One greasy side chain stands out on the part of dynein light chain considered here: a leucine on a helical face otherwise lined with polar and charged residues. The binder is an antibody Fv, a VH and a VL domain, and the notes below follow single changes to it. Every structure and every outcome here is computed by a structure prediction model; no assay has measured any of them.

Target, dynein light chain: MGSSTDRTVTVKSVDMSQEMQSDALEITNRAVEQFTMEKDIAAQIKREFDKKFQPTWHCIVGKSFGSYVTHETRHFIYFYIGNLAVLLFKSG

Starting design, VH and VL: VH: QVQLQQSGPDVVRPGVSVKISCKGSGYTFNKLNIHWVKQSHAKSLEWIGVILIAKDETKYNQKFKGKAAITVDKSSSTAYLELARLTSEDSAIYYCASSYGYSAMEYWGQGTSVTVSS VL: DIVLTQSPATLSVTPGDSVSLSCRASQTVELMLHWYQQKSHESPRLLIKYASLLASGIPSRFSGSGSGTDFTLSINSVETEDFGMYFCQQNYSSPLTFGAGTKLELK

Predicted starting complex, target first:
Amino acid sequence: MGSSTDRTVTVKSVDMSQEMQSDALEITNRAVEQFTMEKDIAAQIKREFDKKFQPTWHCIVGKSFGSYVTHETRHFIYFYIGNLAVLLFKSG
Amino acid sequence: QVQLQQSGPDVVRPGVSVKISCKGSGYTFNKLNIHWVKQSHAKSLEWIGVILIAKDETKYNQKFKGKAAITVDKSSSTAYLELARLTSEDSAIYYCASSYGYSAMEYWGQGTSVTVSS
Amino acid sequence: DIVLTQSPATLSVTPGDSVSLSCRASQTVELMLHWYQQKSHESPRLLIKYASLLASGIPSRFSGSGSGTDFTLSINSVETEDFGMYFCQQNYSSPLTFGAGTKLELK
């Protein structure tokens, strides 16, 4: 299925305001174009969210992972950009 | 800040080709995606395609395959749009625009008018 | 191809009015919908990214909302410099497509 290779965004699970979701998409898109390593992408997303929306955010980026987390109400998004899964949430 | 400077207007005869340039300023040019957009006199905007400069990958609107060729010269920070076998339907203003990834087109060139006259 | 239908085609207003411009997609584009302004004899200018994120340097009287297929650009208290064309654009699916635009003009 990689033949389309278009970078599209698919939100899988969300508990987050629309405005904050738009910021997550913008920040993630910039991070994916700036960095190649998943850890660096995650770090950049986390740093930008801590700066804009106050600590403490956590971000996981990868092609395949399981997760089980507790998050603050209205501060969770799990989405794909292309093949890349992004989990972003505030806890803490 | 990204600035995109396009080449000047062209008046050409049917059947020939034209090559439009889009020179970027700023040291991040090679990380950009450069889009080309056609605007006809009906004011409609049509996406022609994009070059993903860092990946050396080009994608086209199928409507413009065989008509348009998008290239880049990384050393001069310049993207190009070549339009082949021009007809009067190709008369339009052509814009280049930049994005990071497949985000919005944040910065636009000033436009290049192409007029095809017999 | 995803078709974006903008309405109305023309909106005649007096400065100080508040207005809403509609963009409807033929299929879902989720939040991948952007808005541009084009004044006479100028290049398009990005206003709104991802349905609701205001682009850098854009006045706060502009706002956007919607997701999926129905999107709205709102201008609170139109100013004289706001007259011109407004386009929506999706990048959810290739090819990228634009709406035909809404012309905002002086009544």
């Amino acid at each position: 299925m990689g033949s389309s290779t278009d970078r599209t965004v698919t939100v899988k699970s969300v508990d987050m305001s629309q405005e904050m979701q738009s910021d997550a998409l913008e920040i993630t898109n910039r991070a994916v174009e700036q960095f190649t390593m998943e850890k660096d992408i995650a770090a950049q997303i986390k740093r930008e969210f801590d700066k804009k929306f106050q600590p403490t955010w956590h971000c996981i980026v990868g092609k395949s992972f399981g997760s089980y987390v507790t998050h603050e109400t209205r501060h969770f998004i799990y989405f794909y950009i292309g093949n890349l899964a992004v989990l972003l949430f505030k806890s803490g | 800040q990204v600035q995109l400077q396009q080449s000047g207007p062209d008046v050409v005869r049917p059947g020939v080709s034209v090559k439009i340039s889009c020179k970027g300023s700023g040291y991040t040019f090679n990380k950009l995606n450069i889009h080309w957009v056609k605007q006809s006199h009906a004011k409609s905007l049509e996406w022609i395609g994009v070059i993903l400069i860092a990946k050396d990958e080009t994608k086209y609107n199928q409507k413009f395959k065989g008509k348009a060729a998008i290239t880049v010269d990384k050393s001069s920070s310049t993207a190009y749009l070549e339009l082949a076998r021009l007809t009067s339907e190709d008369s339009a203003i052509y814009y280049c625009a930049s994005s990071y990834g497949y985000s919005a087109m944040e910065y636009w060139g000033q436009g290049t008018s192409v007029t095809v006259s017999s | 191809d995803i078709v974006l239908t903008q309405s109305p085609a023309t909106l005649s207003v007096t400065p100080g009015d508040s207005v809403s411009l509609s963009c409807r997609a033929s299929q879902t584009v989720e939040l991948m919908l952007h808005w541009y302004q084009q004044k006479s004899h100028e290049s398009p200018r990005l206003l709104i990214k991802y349905a609701s994120l205001l682009a850098s340097g854009i006045p706060s009287r502009f706002s956007g909302s919607g997701s999926g297929t129905d999107f709205t650009l709102s201008i609170n208290s139109v100013e004289t410099e706001d007259f011109g064309m407004y386009f929506c654009q999706q990048n959810y699916s290739s090819p990228l497509t634009f709406g035909a635009g809404t012309k905002l003009e002086l009544k």

Residues are numbered sequentially along each chain, not by an antibody scheme. The leucine is Leu25 of the target. Around it on the helices lie Gln18, Gln21, Ser22, Glu26, Asn29, Arg30 and Glu33, and beside them run the flexible-looking N-terminal segment, from Met1 to Thr8, and the strand residues Val9 to Val11.

In the starting model, VL Leu31 packs on Leu25 and Gln18, while VL Tyr50 covers Ser22, Leu25 and Glu26. VL Lys49 forms a salt bridge with Glu26, VH Glu106 one with Arg30, and VH Lys59 one with Asp6. VH Tyr102 lies on Asp6 and Arg7, and VL Met32 on Val9. Each variant below carries one change to the best design so far, called the reference.

### VH Ser103 to Arg

Ser103 sits in CDR-H3, where its small side chain only grazes target residues Glu26 and Asn29. The change replaces it with a long, positively charged arginine.

The variant ranks far lower, and the reference stays as it is. The model no longer settles on a trustworthy placement of the antibody, so there are no new contacts to interpret. A likely reason is size: a bulky side chain is forced in where a small one sat close to the helix.

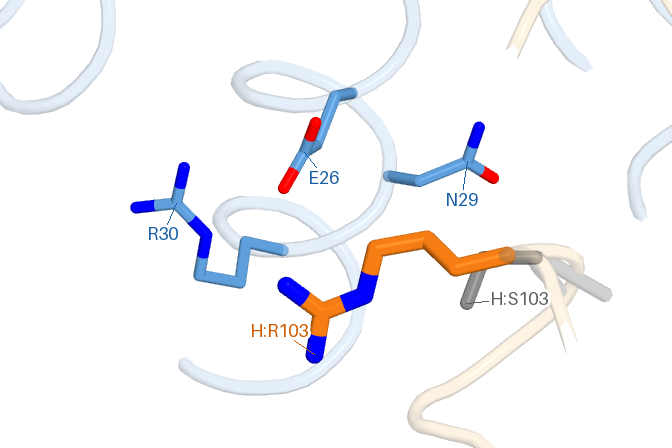
VH Ser103 to Arg near target residues Glu26, Asn29 and Arg30, with the old side chain in gray, the new one in orange and the target in blue. The close-ups each come from a single predicted structure, whose polar contacts are dashed; the text counts only contacts that most of the models share.

### VL Ser94 to Thr

Ser94, in CDR-L3, makes only slight contact with Asp6 of the target. Threonine keeps the hydroxyl group and adds one methyl group.

The change is predicted to be harmless: the variant ranks level with the reference, which is kept. Thr94 touches Asp6 as lightly as serine did. The two side chains are similar in size and polarity, which probably explains the small effect.

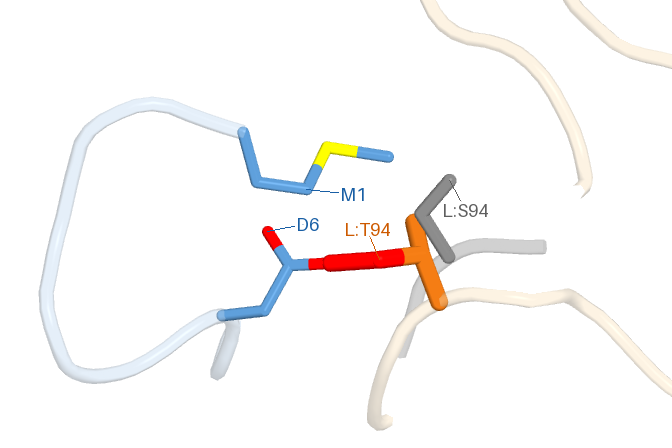
VL Ser94 to Thr, shown with target residues Met1 and Asp6.

### VL Leu31 to Ile

Leu31 of CDR-L1 packs on Leu25, the greasy residue of the helical face, and on neighboring Gln18. Isoleucine has the same number of carbons but branches closer to the backbone.

This change is predicted to be very harmful, and the variant is set aside. The model finds no placement it can trust, which leaves no contacts to compare. Since isoleucine is about as greasy as leucine, the inference is that side-chain shape matters here.

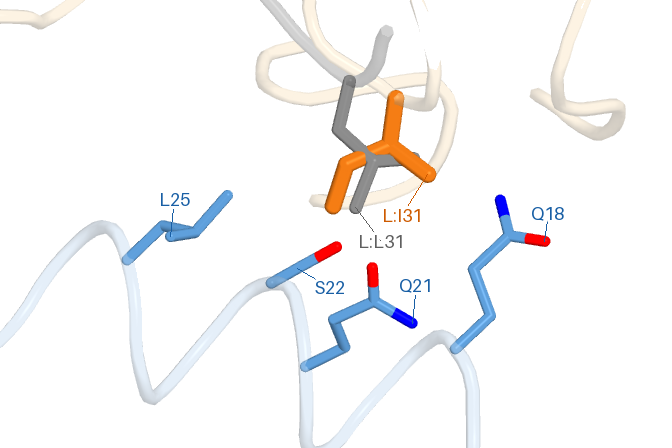
VL Leu31 to Ile, with target residues Gln18, Gln21, Ser22 and Leu25.

### VL Ser52 to Gly

Ser52 lies in CDR-L2 and hydrogen-bonds to Ser22 of the target through its side chain. Glycine removes that side chain altogether.

The variant ranks higher and becomes the new reference. Gly52 still bonds to Ser22, now through its own backbone, and elsewhere the side chain of VH Tyr102 gains a hydrogen bond to the backbone of Asp6. It seems that the link to Ser22 does not need a side chain at position 52, though the distant new bond may also play a part.

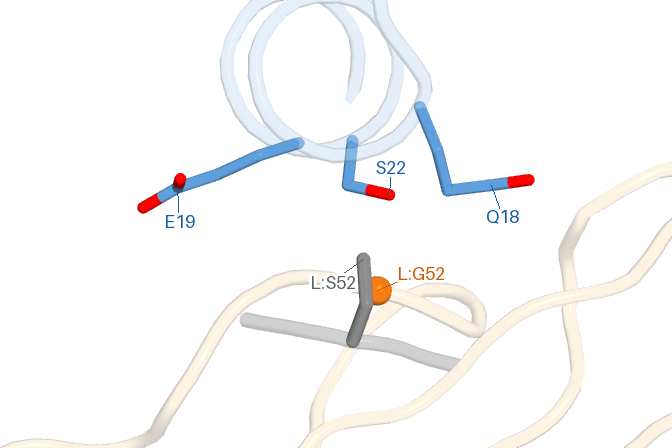
VL Ser52 to Gly, with target residues Gln18, Glu19 and Ser22.

### VH Tyr100 to Trp

Tyr100, in CDR-H3, bonds to Asn29 through its backbone and lays its ring against Arg30 and Glu33 of the target. Tryptophan offers a larger aromatic surface.

Here the variant ranks lower, and the reference is unchanged. Trp100 keeps the backbone bond and the contact with Arg30 but no longer packs on Glu33. VH Tyr102 also loses its hydrogen bond to the backbone of Asp6. The bulkier ring may simply fit less well.

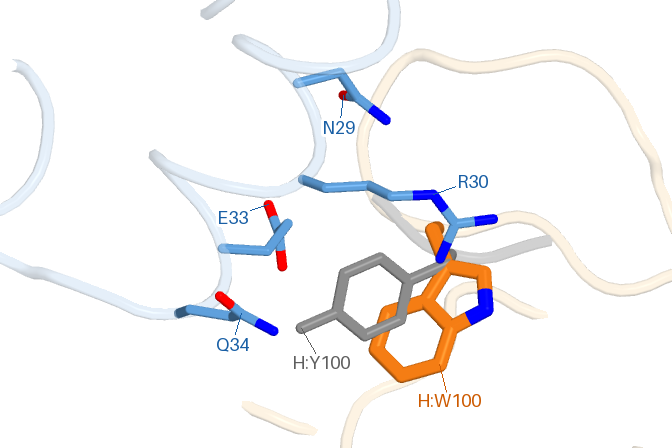
VH Tyr100 to Trp, with target residues Asn29, Arg30, Glu33 and Gln34.

### VL Leu31 to Ser

The same CDR-L1 position is changed again, this time to a small polar residue. In the current reference, Leu31 packs on Leu25 of the target.

The variant ranks far lower and is not carried forward. Once more the model gives no reliable placement, so the new side chain cannot be assigned any contacts. Serine is too small and too polar to replace a greasy contact with Leu25, which plausibly accounts for the loss.

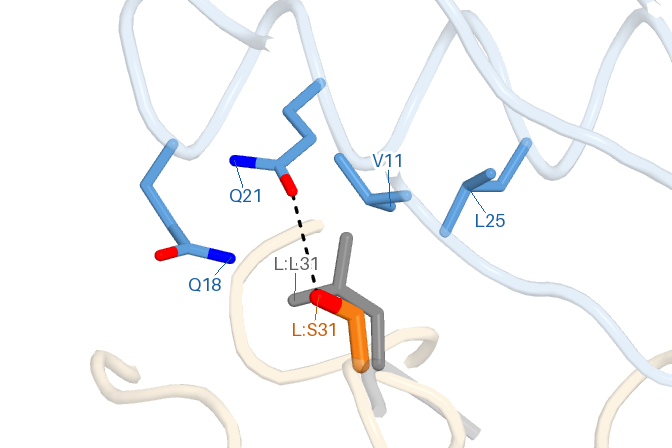
VL Leu31 to Ser, with target residues Val11, Gln18, Gln21 and Leu25.

### VL Gly52 to Gln

Gly52, now part of the reference, bonds to Ser22 through its backbone. Glutamine puts a long polar side chain at this CDR-L2 position.

The change is predicted to be harmful, so glycine stays. Yet Gln52 is busy: it packs on Gln18 and Glu19, and its side chain hydrogen-bonds to Gln18 and to the backbone of Glu19. VL Ser67 also gains a bond to Gln18, and VH Tyr102 reaches Ile81. In exchange, the bond from position 52 to Ser22 disappears, as does the backbone bond from VL Gly66 to Gln18. The long side chain may be displacing a snug backbone fit; more contacts do not mean a better rank.

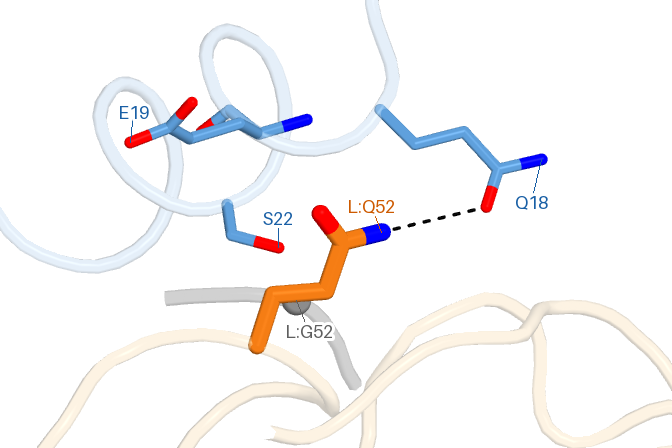
VL Gly52 to Gln, with target residues Gln18, Glu19 and Ser22.

### VL Tyr50 to His

Tyr50 in CDR-L2 packs on Ser22, Leu25 and Glu26 of the target, and its backbone bonds to Ser22. Histidine keeps a ring, but a smaller and more polar one.

This variant ranks lower, leaving the reference in place. His50 retains every one of those contacts, so they do not explain the result. The differences lie elsewhere: VH Tyr102 loses both its packing on Asp6 and its bond to that residue's backbone, and VL Lys49 no longer packs on Glu26. A smaller, more polar ring may cover Leu25 less well, but this remains a guess.

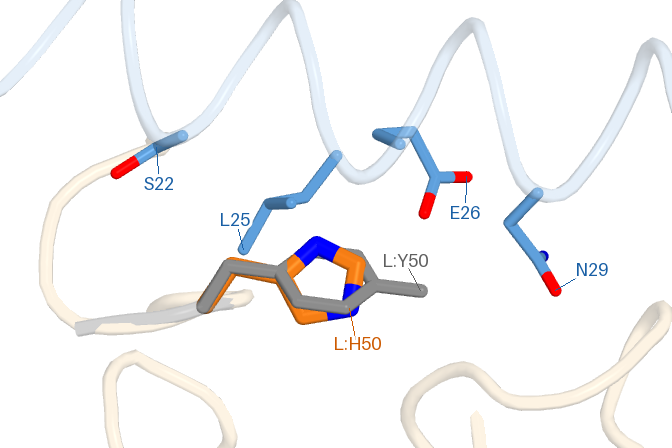
VL Tyr50 to His, with target residues Ser22, Leu25, Glu26 and Asn29.

### VL Tyr92 to Asn

Tyr92, in CDR-L3, packs on Thr8 of the target, just before the strand that starts at Val9. Asparagine is much smaller and carries a polar amide.

The change is predicted to be helpful, and Asn92 enters the reference. Its side chain hydrogen-bonds to the backbone of Val9 and packs on that residue, while VL Glu30 now also packs on Val11. Two contacts are lost: the bond from VH Tyr102 to the backbone of Asp6 and the packing of VL Lys49 on Glu26. A compact amide is well suited to pairing with polar backbone groups, the probable source of the gain.

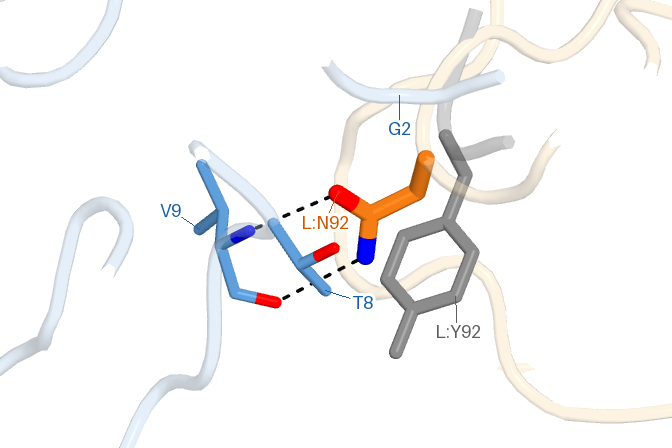
VL Tyr92 to Asn, with target residues Gly2, Thr8 and Val9.

### VH Tyr102 to Ile

In the current reference, Tyr102 of CDR-H3 packs on Arg7 and bonds to Asn29 through its backbone. Isoleucine swaps the large aromatic ring for a compact greasy side chain.

The variant ranks higher and is the reference from here on. Ile102 keeps both contacts and adds packing on Asn29 and Ile81. Around it, VH Leu52 now packs on Thr5, VL Leu96 packs on Ser4, and VL Ser94 pairs backbone to backbone with Gly2. A greasy side chain meeting the greasy Ile81 is a sensible explanation, although the added contacts with the N-terminal segment may contribute.

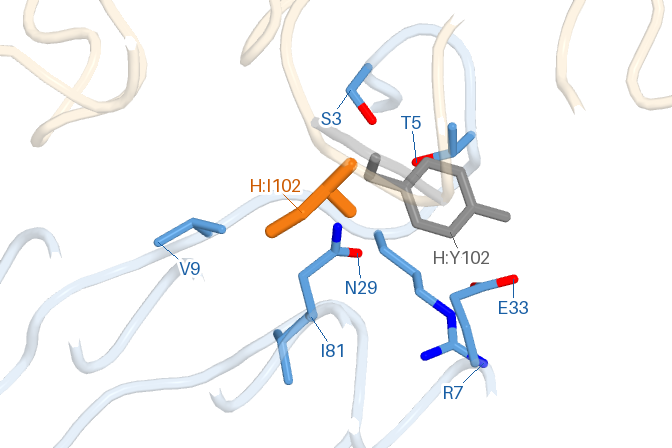
VH Tyr102 to Ile, with target residues Ser3, Thr5, Arg7, Val9, Asn29, Glu33 and Ile81.

### VH Lys59 to Asp

Lys59, in CDR-H2, packs on Ser4 and forms a salt bridge with Asp6 of the target. Aspartate reverses the charge.

The variant ranks level with the reference, which is retained. Asp59 only brushes Gly2 and Ser3. The contact of VH Leu52 with Thr5 and the backbone pairing of VL Ser94 with Gly2 also vanish, but VH Glu57 no longer sits close to the like-charged Asp6. Losing a salt bridge would normally be expected to cost something; relief of that repulsion may offset it.

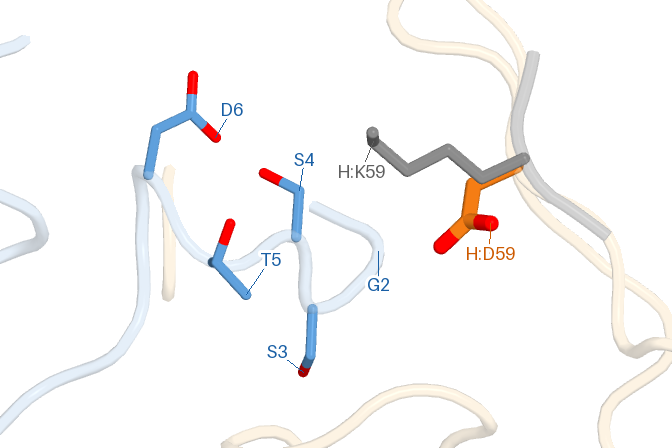
VH Lys59 to Asp, with target residues Gly2, Ser3, Ser4, Thr5 and Asp6.

### VL Ser93 to Lys

Ser93 of CDR-L3 lightly touches Gly2 and Ser3 near the start of the target chain. Lysine is longer and positively charged.

No real difference in rank follows, and serine is kept. Lys93 makes no lasting contact with the target. This position appears to sit at the edge of the interface, where neither side chain has much to engage.

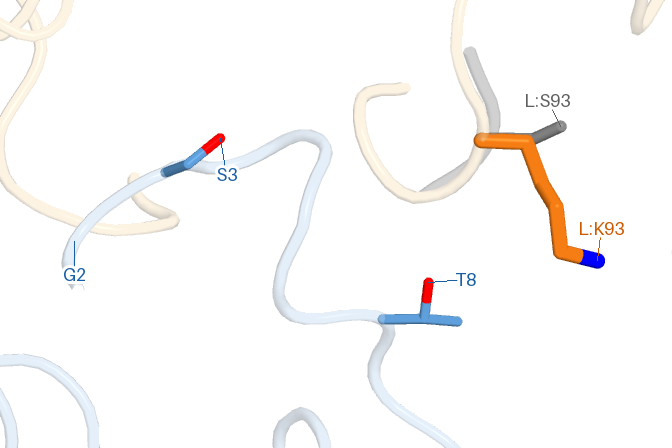
VL Ser93 to Lys, with target residues Gly2, Ser3 and Thr8.

### VL Leu53 to Tyr

Leu53, in CDR-L2, packs on Glu26 of the target helix. Tyrosine is larger and brings an aromatic ring with a hydroxyl group.

The change is predicted to be harmless, with no gain to carry forward. Tyr53 still packs on Glu26 and spreads onto Ser22 and Asp23. These neighbors are polar, so the wider greasy surface probably earns little from them.

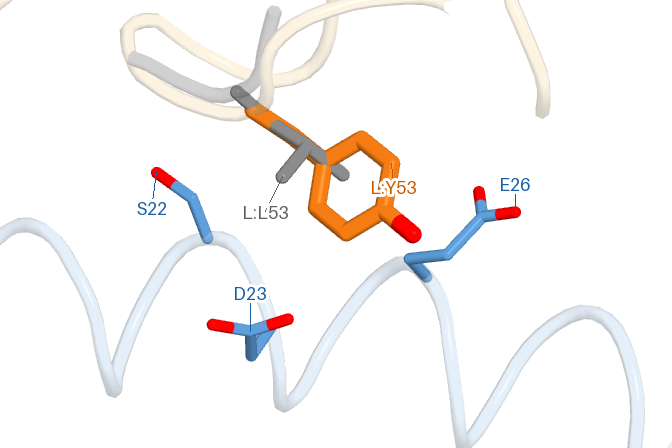
VL Leu53 to Tyr, with target residues Ser22, Asp23 and Glu26.

### VH Gly101 to Gln

Gly101 is in CDR-H3, between Tyr100 and Ile102, and lightly touches Thr5, Asn29 and Glu33 of the target. Glutamine adds a long polar side chain.

This variant and the reference rank about equal, and glycine remains. Gln101 packs on Ser3, Val32 and Glu33 and hydrogen-bonds to Glu33. VH Tyr100 also packs on Asn29, and VL Tyr50 bonds to Asn29. Against these gains, VH Glu106 comes close to the like-charged Glu26, which may cancel part of the benefit.

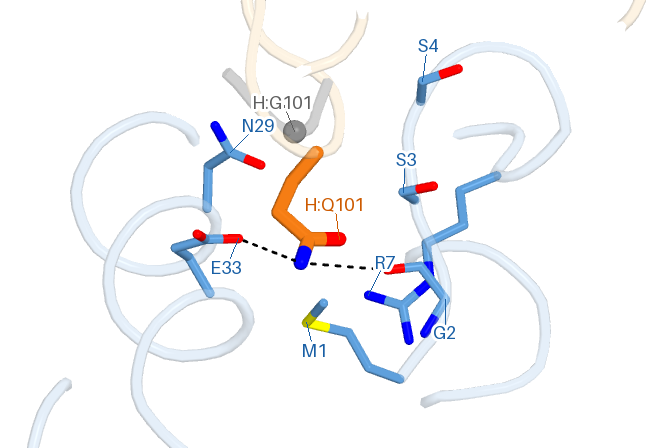
VH Gly101 to Gln, with target residues Met1, Gly2, Ser3, Ser4, Arg7, Asn29 and Glu33.

### VH Gly101 to Ser

The same glycine, with the same light contacts, is now changed to serine, a far smaller addition than glutamine.

The variant ranks lower, and the reference stands. Ser101 hydrogen-bonds to Arg7 and Asn29, VH Lys55 forms a salt bridge with Asp6, and VH Lys59 bonds to the backbone of Thr5. Lost are the packing of VH Leu52 on Thr5 and the backbone pairing of VL Ser94 with Gly2. VH Glu106 again approaches Glu26, but it does so with glutamine too, at no net cost. The contacts therefore do not explain the drop.

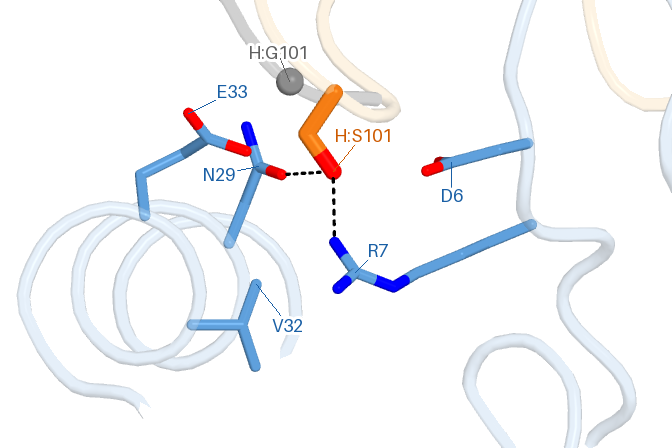
VH Gly101 to Ser, with target residues Asp6, Arg7, Asn29, Val32 and Glu33.

### VH Leu52 to Phe

Leu52, in CDR-H2, packs on Thr5 of the target's N-terminal segment. Phenylalanine is larger and aromatic.

The change makes no clear difference to the rank, so leucine is kept. Phe52 merely grazes Ser4, and VH Lys59 loses both its packing on Ser4 and its salt bridge with Asp6. VH Glu57 also moves out of range of Asp6. The model seems to tolerate considerable rearrangement along this segment.

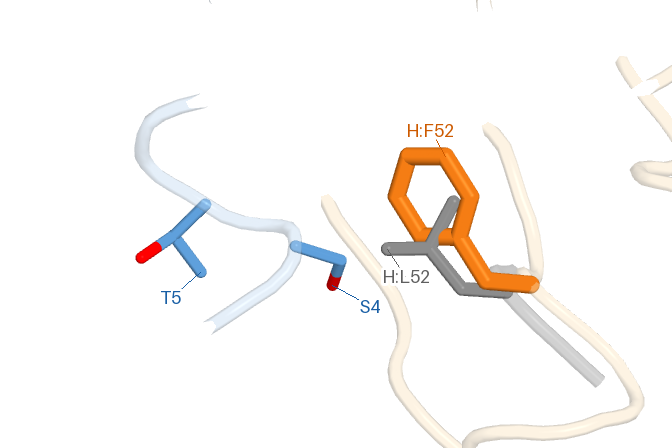
VH Leu52 to Phe, with target residues Ser4 and Thr5.

### VH Leu52 to Ile

Here the same leucine, again packed on Thr5, becomes isoleucine, a residue of equal greasiness but different shape.

The variant ranks level, and the reference carries on unaltered. Ile52 holds no steady contact with the target. Losing the Thr5 contact costs nothing visible, which suggests that it adds little to the predicted interface.

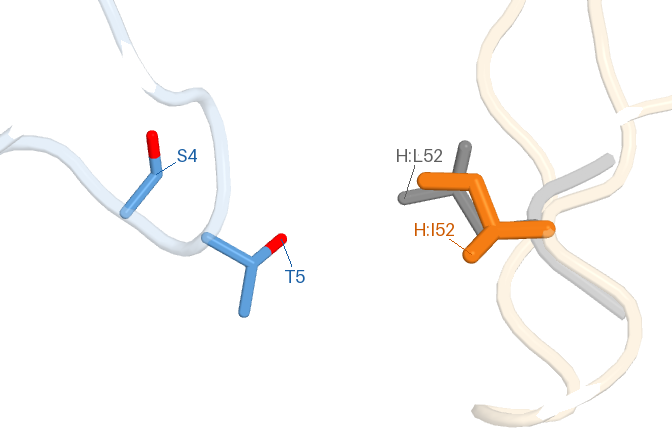
VH Leu52 to Ile, with target residues Ser4 and Thr5.

### The final design

The best design carries three changes from the start: VL Ser52 to Gly, VL Tyr92 to Asn and VH Tyr102 to Ile. It ranks far higher than the starting design, and the model places it with confidence.

Final design, VH and VL: VH: QVQLQQSGPDVVRPGVSVKISCKGSGYTFNKLNIHWVKQSHAKSLEWIGVILIAKDETKYNQKFKGKAAITVDKSSSTAYLELARLTSEDSAIYYCASSYGISAMEYWGQGTSVTVSS VL: DIVLTQSPATLSVTPGDSVSLSCRASQTVELMLHWYQQKSHESPRLLIKYAGLLASGIPSRFSGSGSGTDFTLSINSVETEDFGMYFCQQNNSSPLTFGAGTKLELK

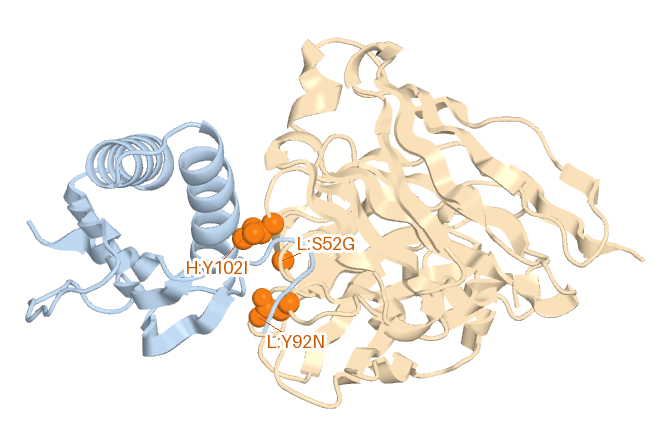
The whole final complex, with the target in pale blue, the binder in pale orange and the side chains that differ from the start as orange spheres.

### What this target wants from a binder

The predictions favor a light chain centered on Leu25. VL position 31 wants leucine itself: both isoleucine and serine fare far worse, so greasiness alone is not enough. Beside it, VL position 50 favors tyrosine over histidine, for reasons the contacts leave open. VL position 52 favors glycine, whose backbone reaches Ser22; serine is acceptable but ranks lower, and long glutamine is best avoided. At VL position 92, a small amide that can bond to the backbone of Val9 is preferred to a large ring.

On the heavy chain, CDR-H3 carries the load. Position 102 favors a compact greasy side chain that can meet Ile81, and position 100 favors tyrosine over the bulkier tryptophan. A large charged residue at position 103 is to be avoided. Position 101 is best left as glycine: glutamine is tolerated and serine is not, without a clear reason.

The contacts with the N-terminal segment look more forgiving. Changes at VH 52 and 59 and at VL 93 leave the rank about level, even when a salt bridge with Asp6 is lost, and VL 53 on the helix is similarly tolerant. VL Lys49, opposite Glu26, and VL Met32, on Val9, are sensible to keep, but no variant tests them. Across the series, a good fit around Leu25, Val9 and Ile81 is favored over simply adding contacts.